Designing a minibinder against y4jC

The target is the uncharacterized protein y4jC from Sinorhizobium fredii.

Target sequence: MIGPSRGLRIMVATQPVDFRRGMNGLVALVGSALLADPYCGDIFVFRAKRCDRLRCIYWDGSGMILSTKWLESGKFIFPPVKDGALHMSPEEFSLLVAGLDWTRVKRKPVKRPTKVA

Starting binder: MTEEELKKVKELKKKLPNIDAILDTAVLISKISKMRPPVTDEYVLDLIWGMVQAQAQAAELEGKYTLSEKEMDLLLKYFFVEHKKEMKKIEQ

The predicted pose of the binder on its target:
């Protein structure tokens, strides 16, 4: 049972990380740098100093998953380097991982089509 | 989906090569244990729709392409079908 205050969170660490760290290193950073529980089921996103590399870690209920993406061209648009992490919506996250600019996009409360053609 | 609809989606992917991130992120979010009540079709449709709208806005702001309402509906249908396929693979 998940409490009402615990929806899915996507947390982007703003400080670059040396990706020679393996999964265990990133898990430790969730605790030490982001002050969060790596087993809570949120998605934790890390950036390299190079802006063309991104890693996510998350607990899927049975195991810890590490995913890595690199862009063939272009760069990820990461939040400004600051302490801690930035919370992202699923919509913003989908733009971030696509290498698109999520910073100027507003979520619109537009009703989804309900009819099936 | 019809063959003509799939052909249209292929054309859209050429104009918007980054839209496949919608599938990847929707599948990821659906897999995560914190989404427990069961992932319903309604939840997935809402999730994908939000992502389609975000991609449409990003493409327009970059001056790359303006997605019509019909094209956005087509993408919603396509990614919903593909999401179901990917979730079946994971469950096996």
């Amino acid at each position: 049972m998940i409490g009402p205050s615990r929806g899915l969170r996507i947390m982007v660490a703003t400080q670059p990380v040396d990706f020679r760290r393996g999964m265990n290193g990133l898990v430790a950073l969730v605790g030490s740098a982001l002050l969060a529980d790596p087993y809570c089921g949120d998605i934790f996103v890390f950036r390299a100093k190079r802006c063309d590399r991104l890693r996510c870690i998350y607990w899927d209920g049975s195991g810890m998953i590490l995913s890595t993406k690199w862009l063939e061209s272009g760069k990820f648009i990461f939040p400004p380097v600051k302490d801690g992490a930035l919370h992202m919506s699923p919509e913003e996250f989908s733009l971030l991982v696509a290498g698109l600019d999520w910073t100027r996009v507003k979520r619109k409360p537009v009703k989804r089509p309900t009819k099936v053609a | 989906m019809t063959e003509e609809e799939l052909k249209k989606v292929k054309e859209l992917k050429k104009k918007l090569p980054n839209i496949d991130a919608i599938l990847d992120t929707a599948v990821l979010i659906s897999k995560i244990s914190k989404m427990r009540p069961p992932v319903t079709d309604e939840y997935v449709l809402d999730l994908i729709w939000g992502m389609v709208q975000a991609q449409a806005q990003a493409a327009e702001l970059e001056g790359k392409y303006t997605l019509s309402e019909k094209e956005m509906d087509l993408l919603l249908k396509y990614f919903f079908v593909e999401h179901k396929k990917e979730m079946k693979k994971i469950e096996q």

All structures and binding outcomes here are computed rather than measured, and may be mistaken.

1. Problem: The binder's Ala21 rests on target Ala98, its Thr25 meets target Phe93, Ser94 and Val97, and its Lys34 has no steady partner. Is the A21W, T25H, K34F variant worse at binding than the starting design? Solution: Yes, it is predicted to be far worse, so the start remains the running best. The complex cannot be modelled reliably. Larger rings at 21 and 25 may crowd the target helix, but no substitution is tested alone.

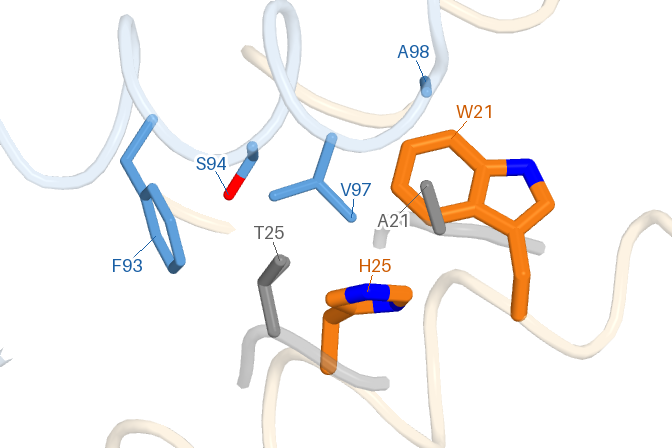
T25H and A21W appear with old side chains gray, new ones orange, and target Phe93, Ser94, Val97 and Ala98 blue. Only one of the repeated predictions is pictured each time, with dashes for its possible hydrogen bonds; the text follows the consensus of the predictions, so the two can differ.

2. Problem: Binder Ile32 touches target Leu8, Gly41, Ile43 and Tyr58, while binder Ser33 is unengaged. Binder Trp49 lies against target Arg112 and Pro113 and hydrogen-bonds to Val110's backbone. What is the expected outcome of I32V, S33I and W49Y? Solution: Probably diminished binding. Val32 keeps the same partners and Ile33 grazes target Leu8, but Tyr49 loses the hydrogen bond. Several contacts with target Arg112 also disappear, which may contribute.

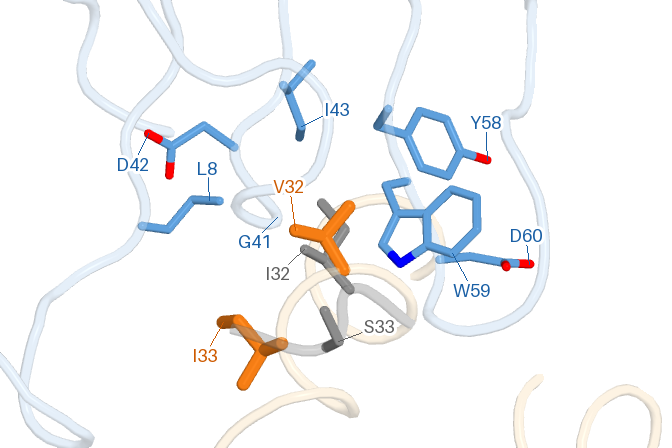
I32V and S33I are shown near target Leu8, Gly41, Ile43 and Tyr58.

3. Problem: Binder Ser33 lacks a steady partner, binder Gln53 touches target Val110, and binder Glu62 brushes target Leu100 and Asp101. May I ask whether S33Q, Q53V and E62L are bad news for binding? Solution: Yes, the prediction is weaker binding. Val53 still meets target Val110, while Gln33 and Leu62 make only glancing contacts. These small changes do not explain the decline.

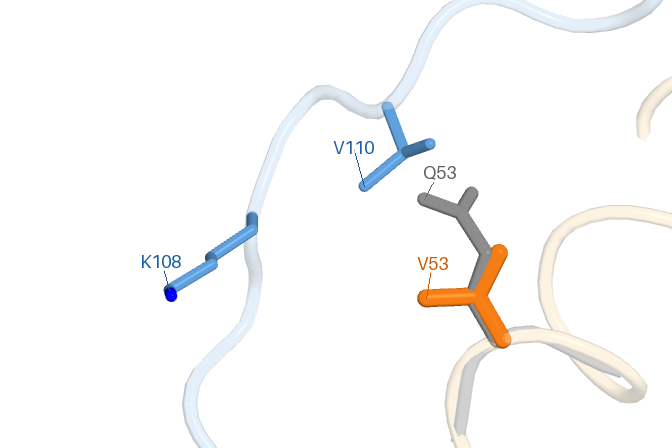
Q53V is shown beside target Lys108 and Val110.

4. Problem: Binder Lys34 is unengaged, binder Gly50 grazes target Glu91, and binder Glu62 skims target Leu100 and Asp101. Do K34F, G50I and E62Y strengthen the binder's hold? Solution: No, modelled binding gets weaker. Phe34 settles against target Tyr39 to Gly41 and Trp59 to Gly61, Ile50 against Glu91 and Pro109, and Tyr62 against Leu100. However, binder Asn18 releases target Ala98 and Leu100, and binder Thr25 leaves target Phe93. The new contacts may come at the expense of more useful ones.

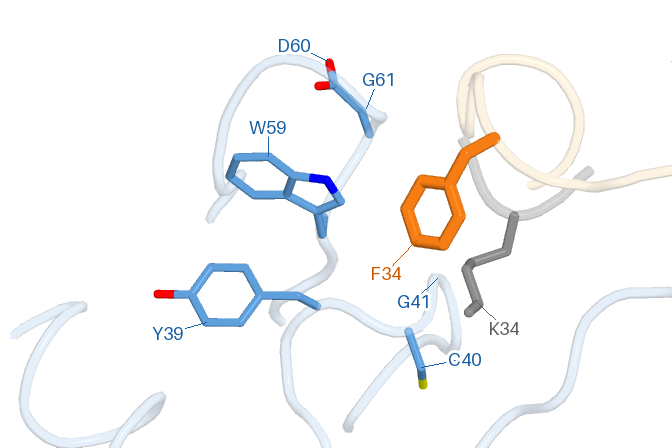
K34F is shown near target Tyr39, Cys40 and Trp59, with the old binder laid onto the new pose.

5. Problem: Binder Asn18, in a loop, hydrogen-bonds to target Ala98's backbone and touches Leu100. Binder Arg36 is free, and binder Gln53 meets target Val110. True or false: the N18V, R36H, Q53I variant and the running best bind about equally? Solution: False; the variant is predicted to bind worse. His36 bonds to target Cys40's backbone and Ile53 meets target Pro109. Valine's side chain cannot replace Asn18's hydrogen bond, a plausible cost.

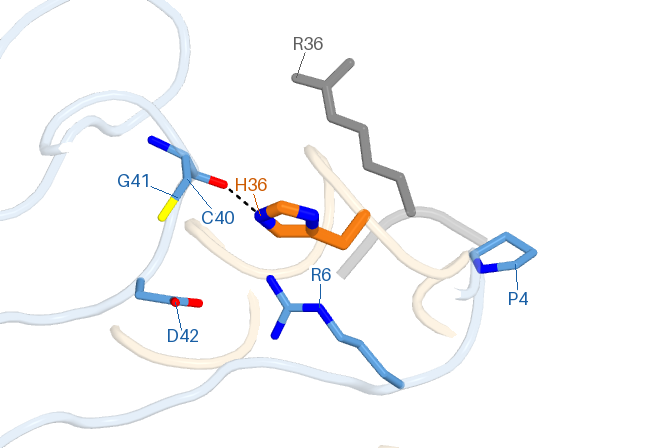
R36H is shown near target Cys40, Gly41 and Asp42, with the old binder laid onto the new pose.

6. Problem: Binder Glu42 and Asp73 lightly brush target Arg112 and Pro113, respectively. Binder Trp49 touches both and bonds to target Val110's backbone. Suppose E42D, W49Y and D73N are introduced: what happens to binding? Solution: Probably little change, and the start stays the running best. Tyr49 loses the hydrogen bond but keeps both other partners, Asp42 forms a salt bridge with target Arg112, and Asn73 meets target Pro113. Gains and losses may cancel.

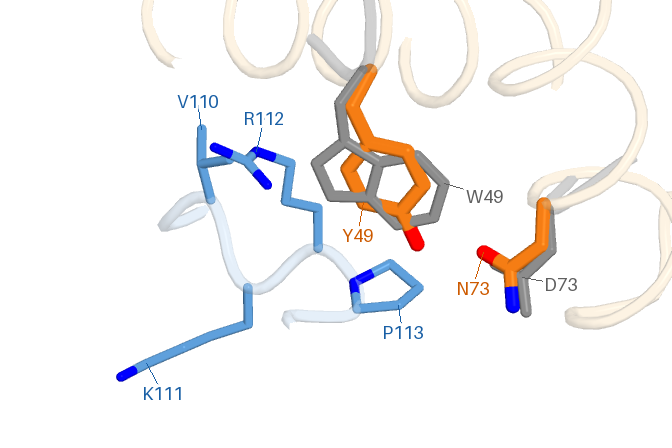
W49Y and D73N are shown along target Val110 to Pro113.

7. Problem: Binder Leu28 sits against target Ile43, Tyr58 and Phe93, binder Lys31 grazes target Tyr58, and binder Met51 touches target Pro90 and Ser94. Is the L28M, K31R, M51L variant worse at binding than the running best? Solution: No, it is predicted to be better, and becomes the running best. Met28 adds target Cys56, Arg31 lies along target Tyr58 and Ile65 with a salt bridge to Asp60, and Leu51 meets target Pro90 and Glu91. Fuller hydrophobic packing beside a charge pair may explain the shared gain.

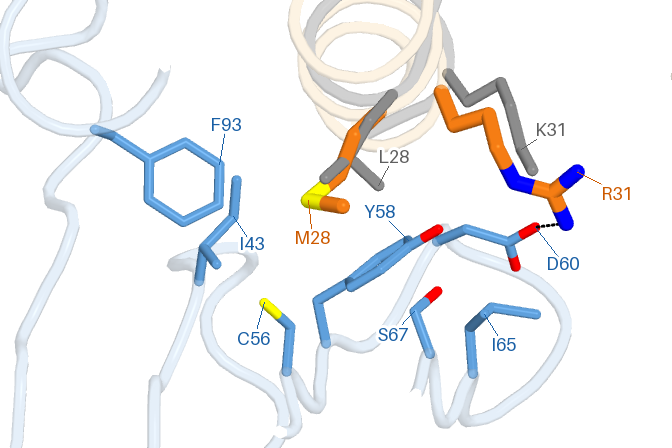
L28M and K31R are shown with target Ile43, Cys56, Tyr58, Asp60 and Phe93.

8. Problem: Binder Arg31 engages target Tyr58, Ile65 and Asp60, whereas binder Arg36 and Pro37 have no lasting contacts. What outcome is expected from R31L, R36W and P37W? Solution: Probably diminished binding. Trp36 reaches the target's N-terminus, Trp37 makes only faint contacts, and Leu31 gives up the salt bridge and most of its packing. Leucine likely lacks the reach and charge that suit this site.

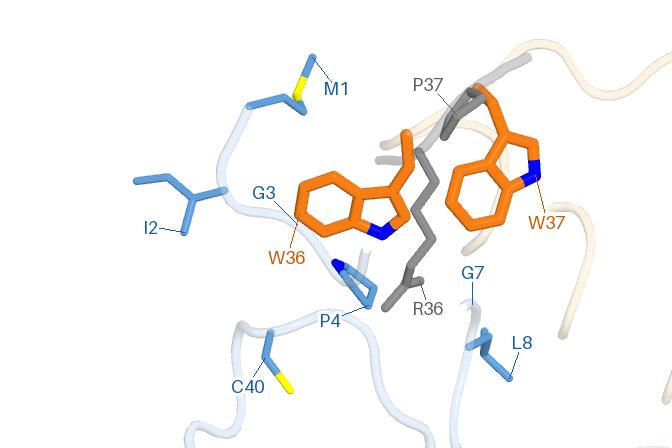
R36W and P37W are shown near target Met1, Gly3, Pro4 and Leu8.

9. Problem: Binder Thr25 touches target Phe93 and Ser94, and binder Ala54 touches target Glu91 and Leu95. Binder Gln57 meets target Val105 and bonds to Lys106's backbone. Might T25S, A54W and Q57L be bad news for binding? Solution: Yes, predicted binding is far worse. Ser25 bonds to target Ser94 but leaves Phe93, and Leu57 loses the backbone bond. Trp54 spreads across more of the target, yet its bulk may be awkward there, compounding those losses.

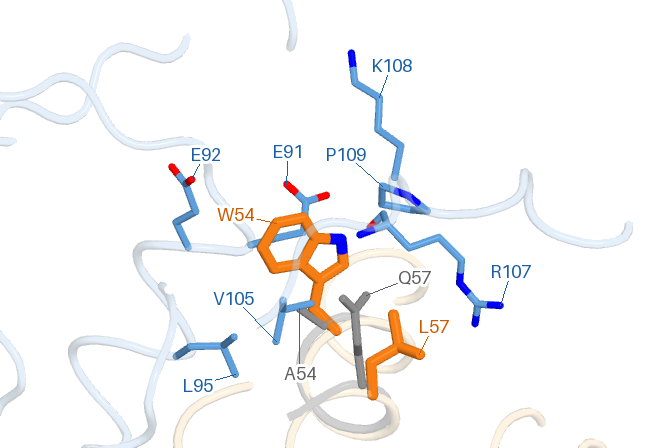
A54W and Q57L are shown with target Glu91, Leu95, Val105 and Arg107.

10. Problem: Binder Met35 touches target Ile2, binder Leu51 rests on target Pro90 and Glu91, and binder Glu62 grazes target Asp101. Do M35P, L51H and E62Q tighten the hold? Solution: No, computed binding gets far weaker. The binder shifts, His51 moves to target Leu95, and neither Pro35 nor Gln62 finds a steady partner. Proline may distort the binder's second helix, and histidine may fit poorly at 51.

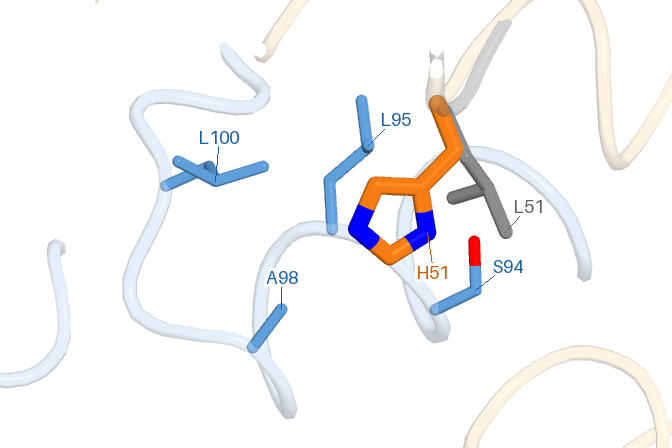
L51H is shown near target Ser94, Leu95 and Ala98, with the old binder laid onto the new pose.

11. Problem: Binder Thr25 meets target Phe93 and Ser94; binder Ile32 meets target Leu8, Gly41, Ile43 and Tyr58; binder Gln55 meets target Leu95. True or false: the T25V, I32V, Q55Y variant binds about as well as the running best? Solution: False; it is predicted to bind better, and is carried forward. Val25 adds target Val97, Tyr55 moves onto target Leu100, and Val32 loses target Leu8. Trading threonine's hydroxyl for a methyl and glutamine's amide for a ring probably suits this hydrophobic surface.

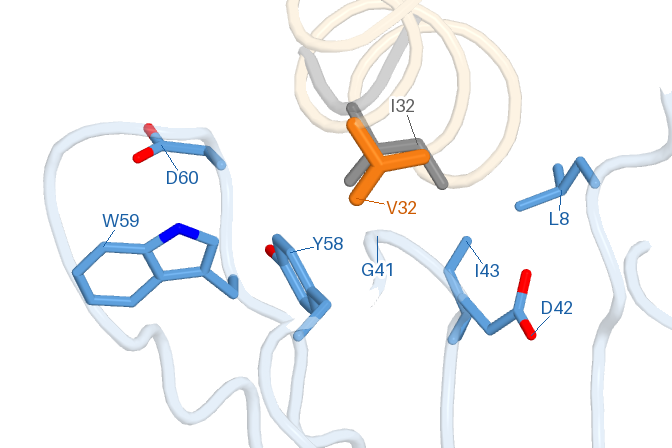
I32V is shown with target Leu8, Gly41, Ile43 and Tyr58.

12. Problem: Binder Pro37 is unengaged, binder Lys64 leans on target Leu100, and binder Asp73 skims target Pro113. Suppose P37Q, K64Y and D73E are introduced: how does binding respond? Solution: It likely improves slightly, making this the running best. Gln37 grazes target Pro4, Tyr64 stays on target Leu100, and the longer Glu73 settles against target Pro113. Somewhat closer packing at the edges may account for it.

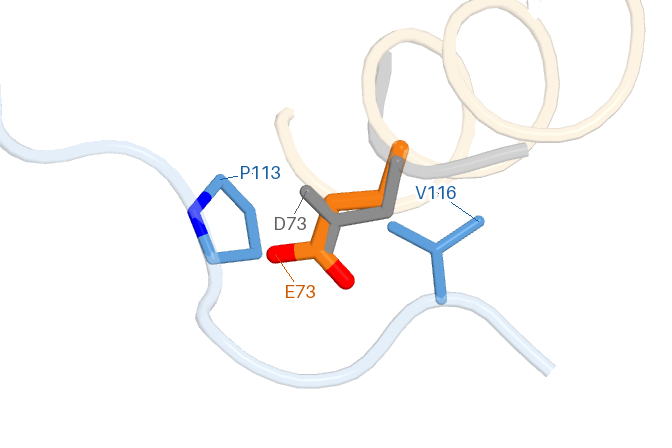
D73E is shown beside target Pro113 and Val116.

13. Problem: Binder Met28 contacts target Ile43, Cys56, Tyr58 and Phe93, binder Tyr43 touches target Pro4 and bonds to its backbone, and binder Leu51 meets target Pro90 and Glu91. Is the M28V, Y43W, L51S variant worse than the running best? Solution: No, predicted binding is about equivalent, and it is not adopted. Val28 retains only target Ile43 and Tyr58, Trp43 moves to target Arg6, and Ser51 makes faint contacts. New hydrogen bonds to the target backbone at Arg6 and Gly7 may compensate.

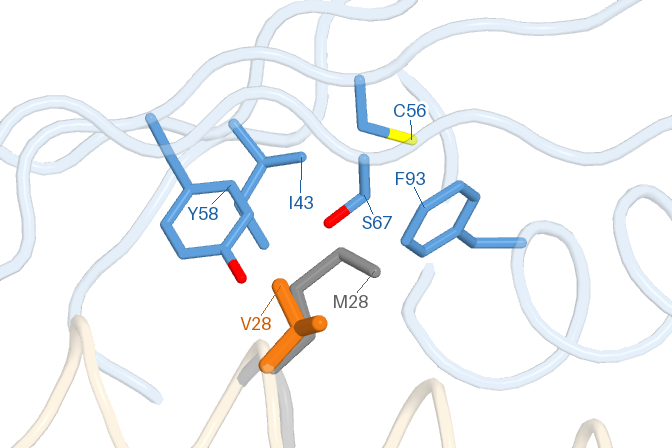
M28V is shown with target Ile43, Cys56, Tyr58 and Phe93.

14. Problem: Binder Ser33 is free, binder Glu42 forms a salt bridge with target Arg112, and binder Tyr55 covers target Leu95 and Leu100. What is the expected outcome of S33V, E42Q and Y55F? Solution: Probably unchanged binding, so the running best stands. Val33 brushes target Leu8, Gln42 loses the salt bridge, and Phe55 adds target Ala98. This suggests that the ring at 55 matters more than its hydroxyl.

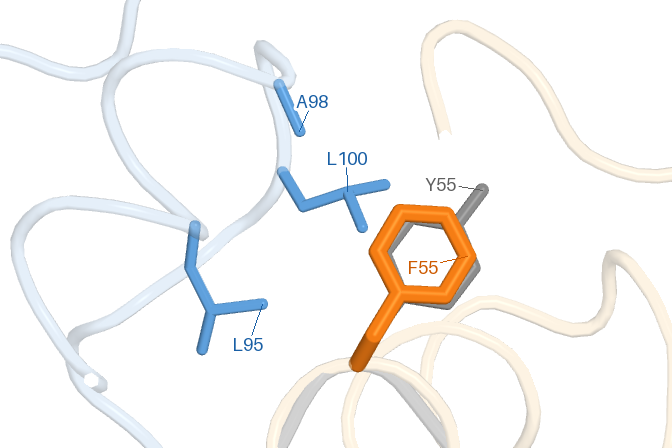
Y55F is shown against target Leu95, Ala98 and Leu100.

15. Problem: Binder Ser33 has no steady partner, and binder Tyr55 rests on target Leu95 and Leu100. Binder Glu62 touches target Leu100 and Asp101, bonding to the latter's backbone. May I ask whether S33W, Y55W and E62Q are bad news? Solution: They are predicted to be neither good nor bad, and are not kept. Trp33 meets target Ser5 and Arg6, Trp55 adds target Ala98 and a hydrogen bond to Ser94, and Gln62 keeps the backbone bond. Lost contacts with target Val97 and Leu8 may offset the gains.

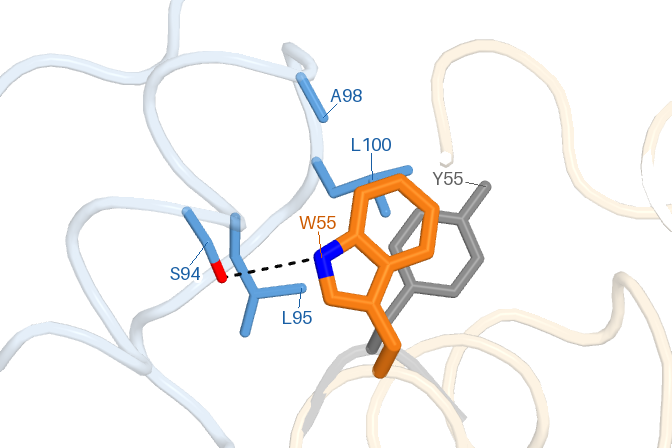
Y55W is shown with target Ser94, Leu95, Ala98 and Leu100.

The overall best combines the substitutions of rounds 7, 11 and 12, and is predicted to bind far better than the start.

Final binder: MTEEELKKVKELKKKLPNIDAILDVAVMISRVSKMRQPVTDEYVLDLIWGLVQAYAQAAELEGYYTLSEKEMELLLKYFFVEHKKEMKKIEQ

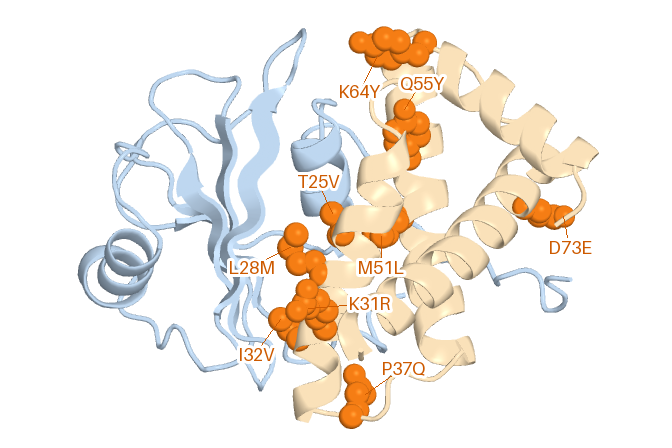
The final complex shows the target in pale blue, the binder in pale orange, and side chains differing from the start as orange spheres.

The predictions favor a hydrophobic face on the binder's second helix: small Ala21 and Val25 against the target helix from Phe93 to Ala98, and aliphatic residues at 28 and 32 against target Ile43 and Tyr58. Alongside, they favor Arg31 paired with target Asp60. On the third helix, they favor an aromatic ring at 55 over target Leu95 and Leu100, while a ring at 49 and nearby acidic residues accompany target Arg112. Binder Asn18 and Gln57 supply amides that bond to the target backbone.

Variants that remove those amides or Arg31, put tryptophan at 21 or 54, or combine Pro35 with His51 are all predicted to bind worse, even when they gain contacts. Because every round changes several residues, these preferences for single positions remain inferences.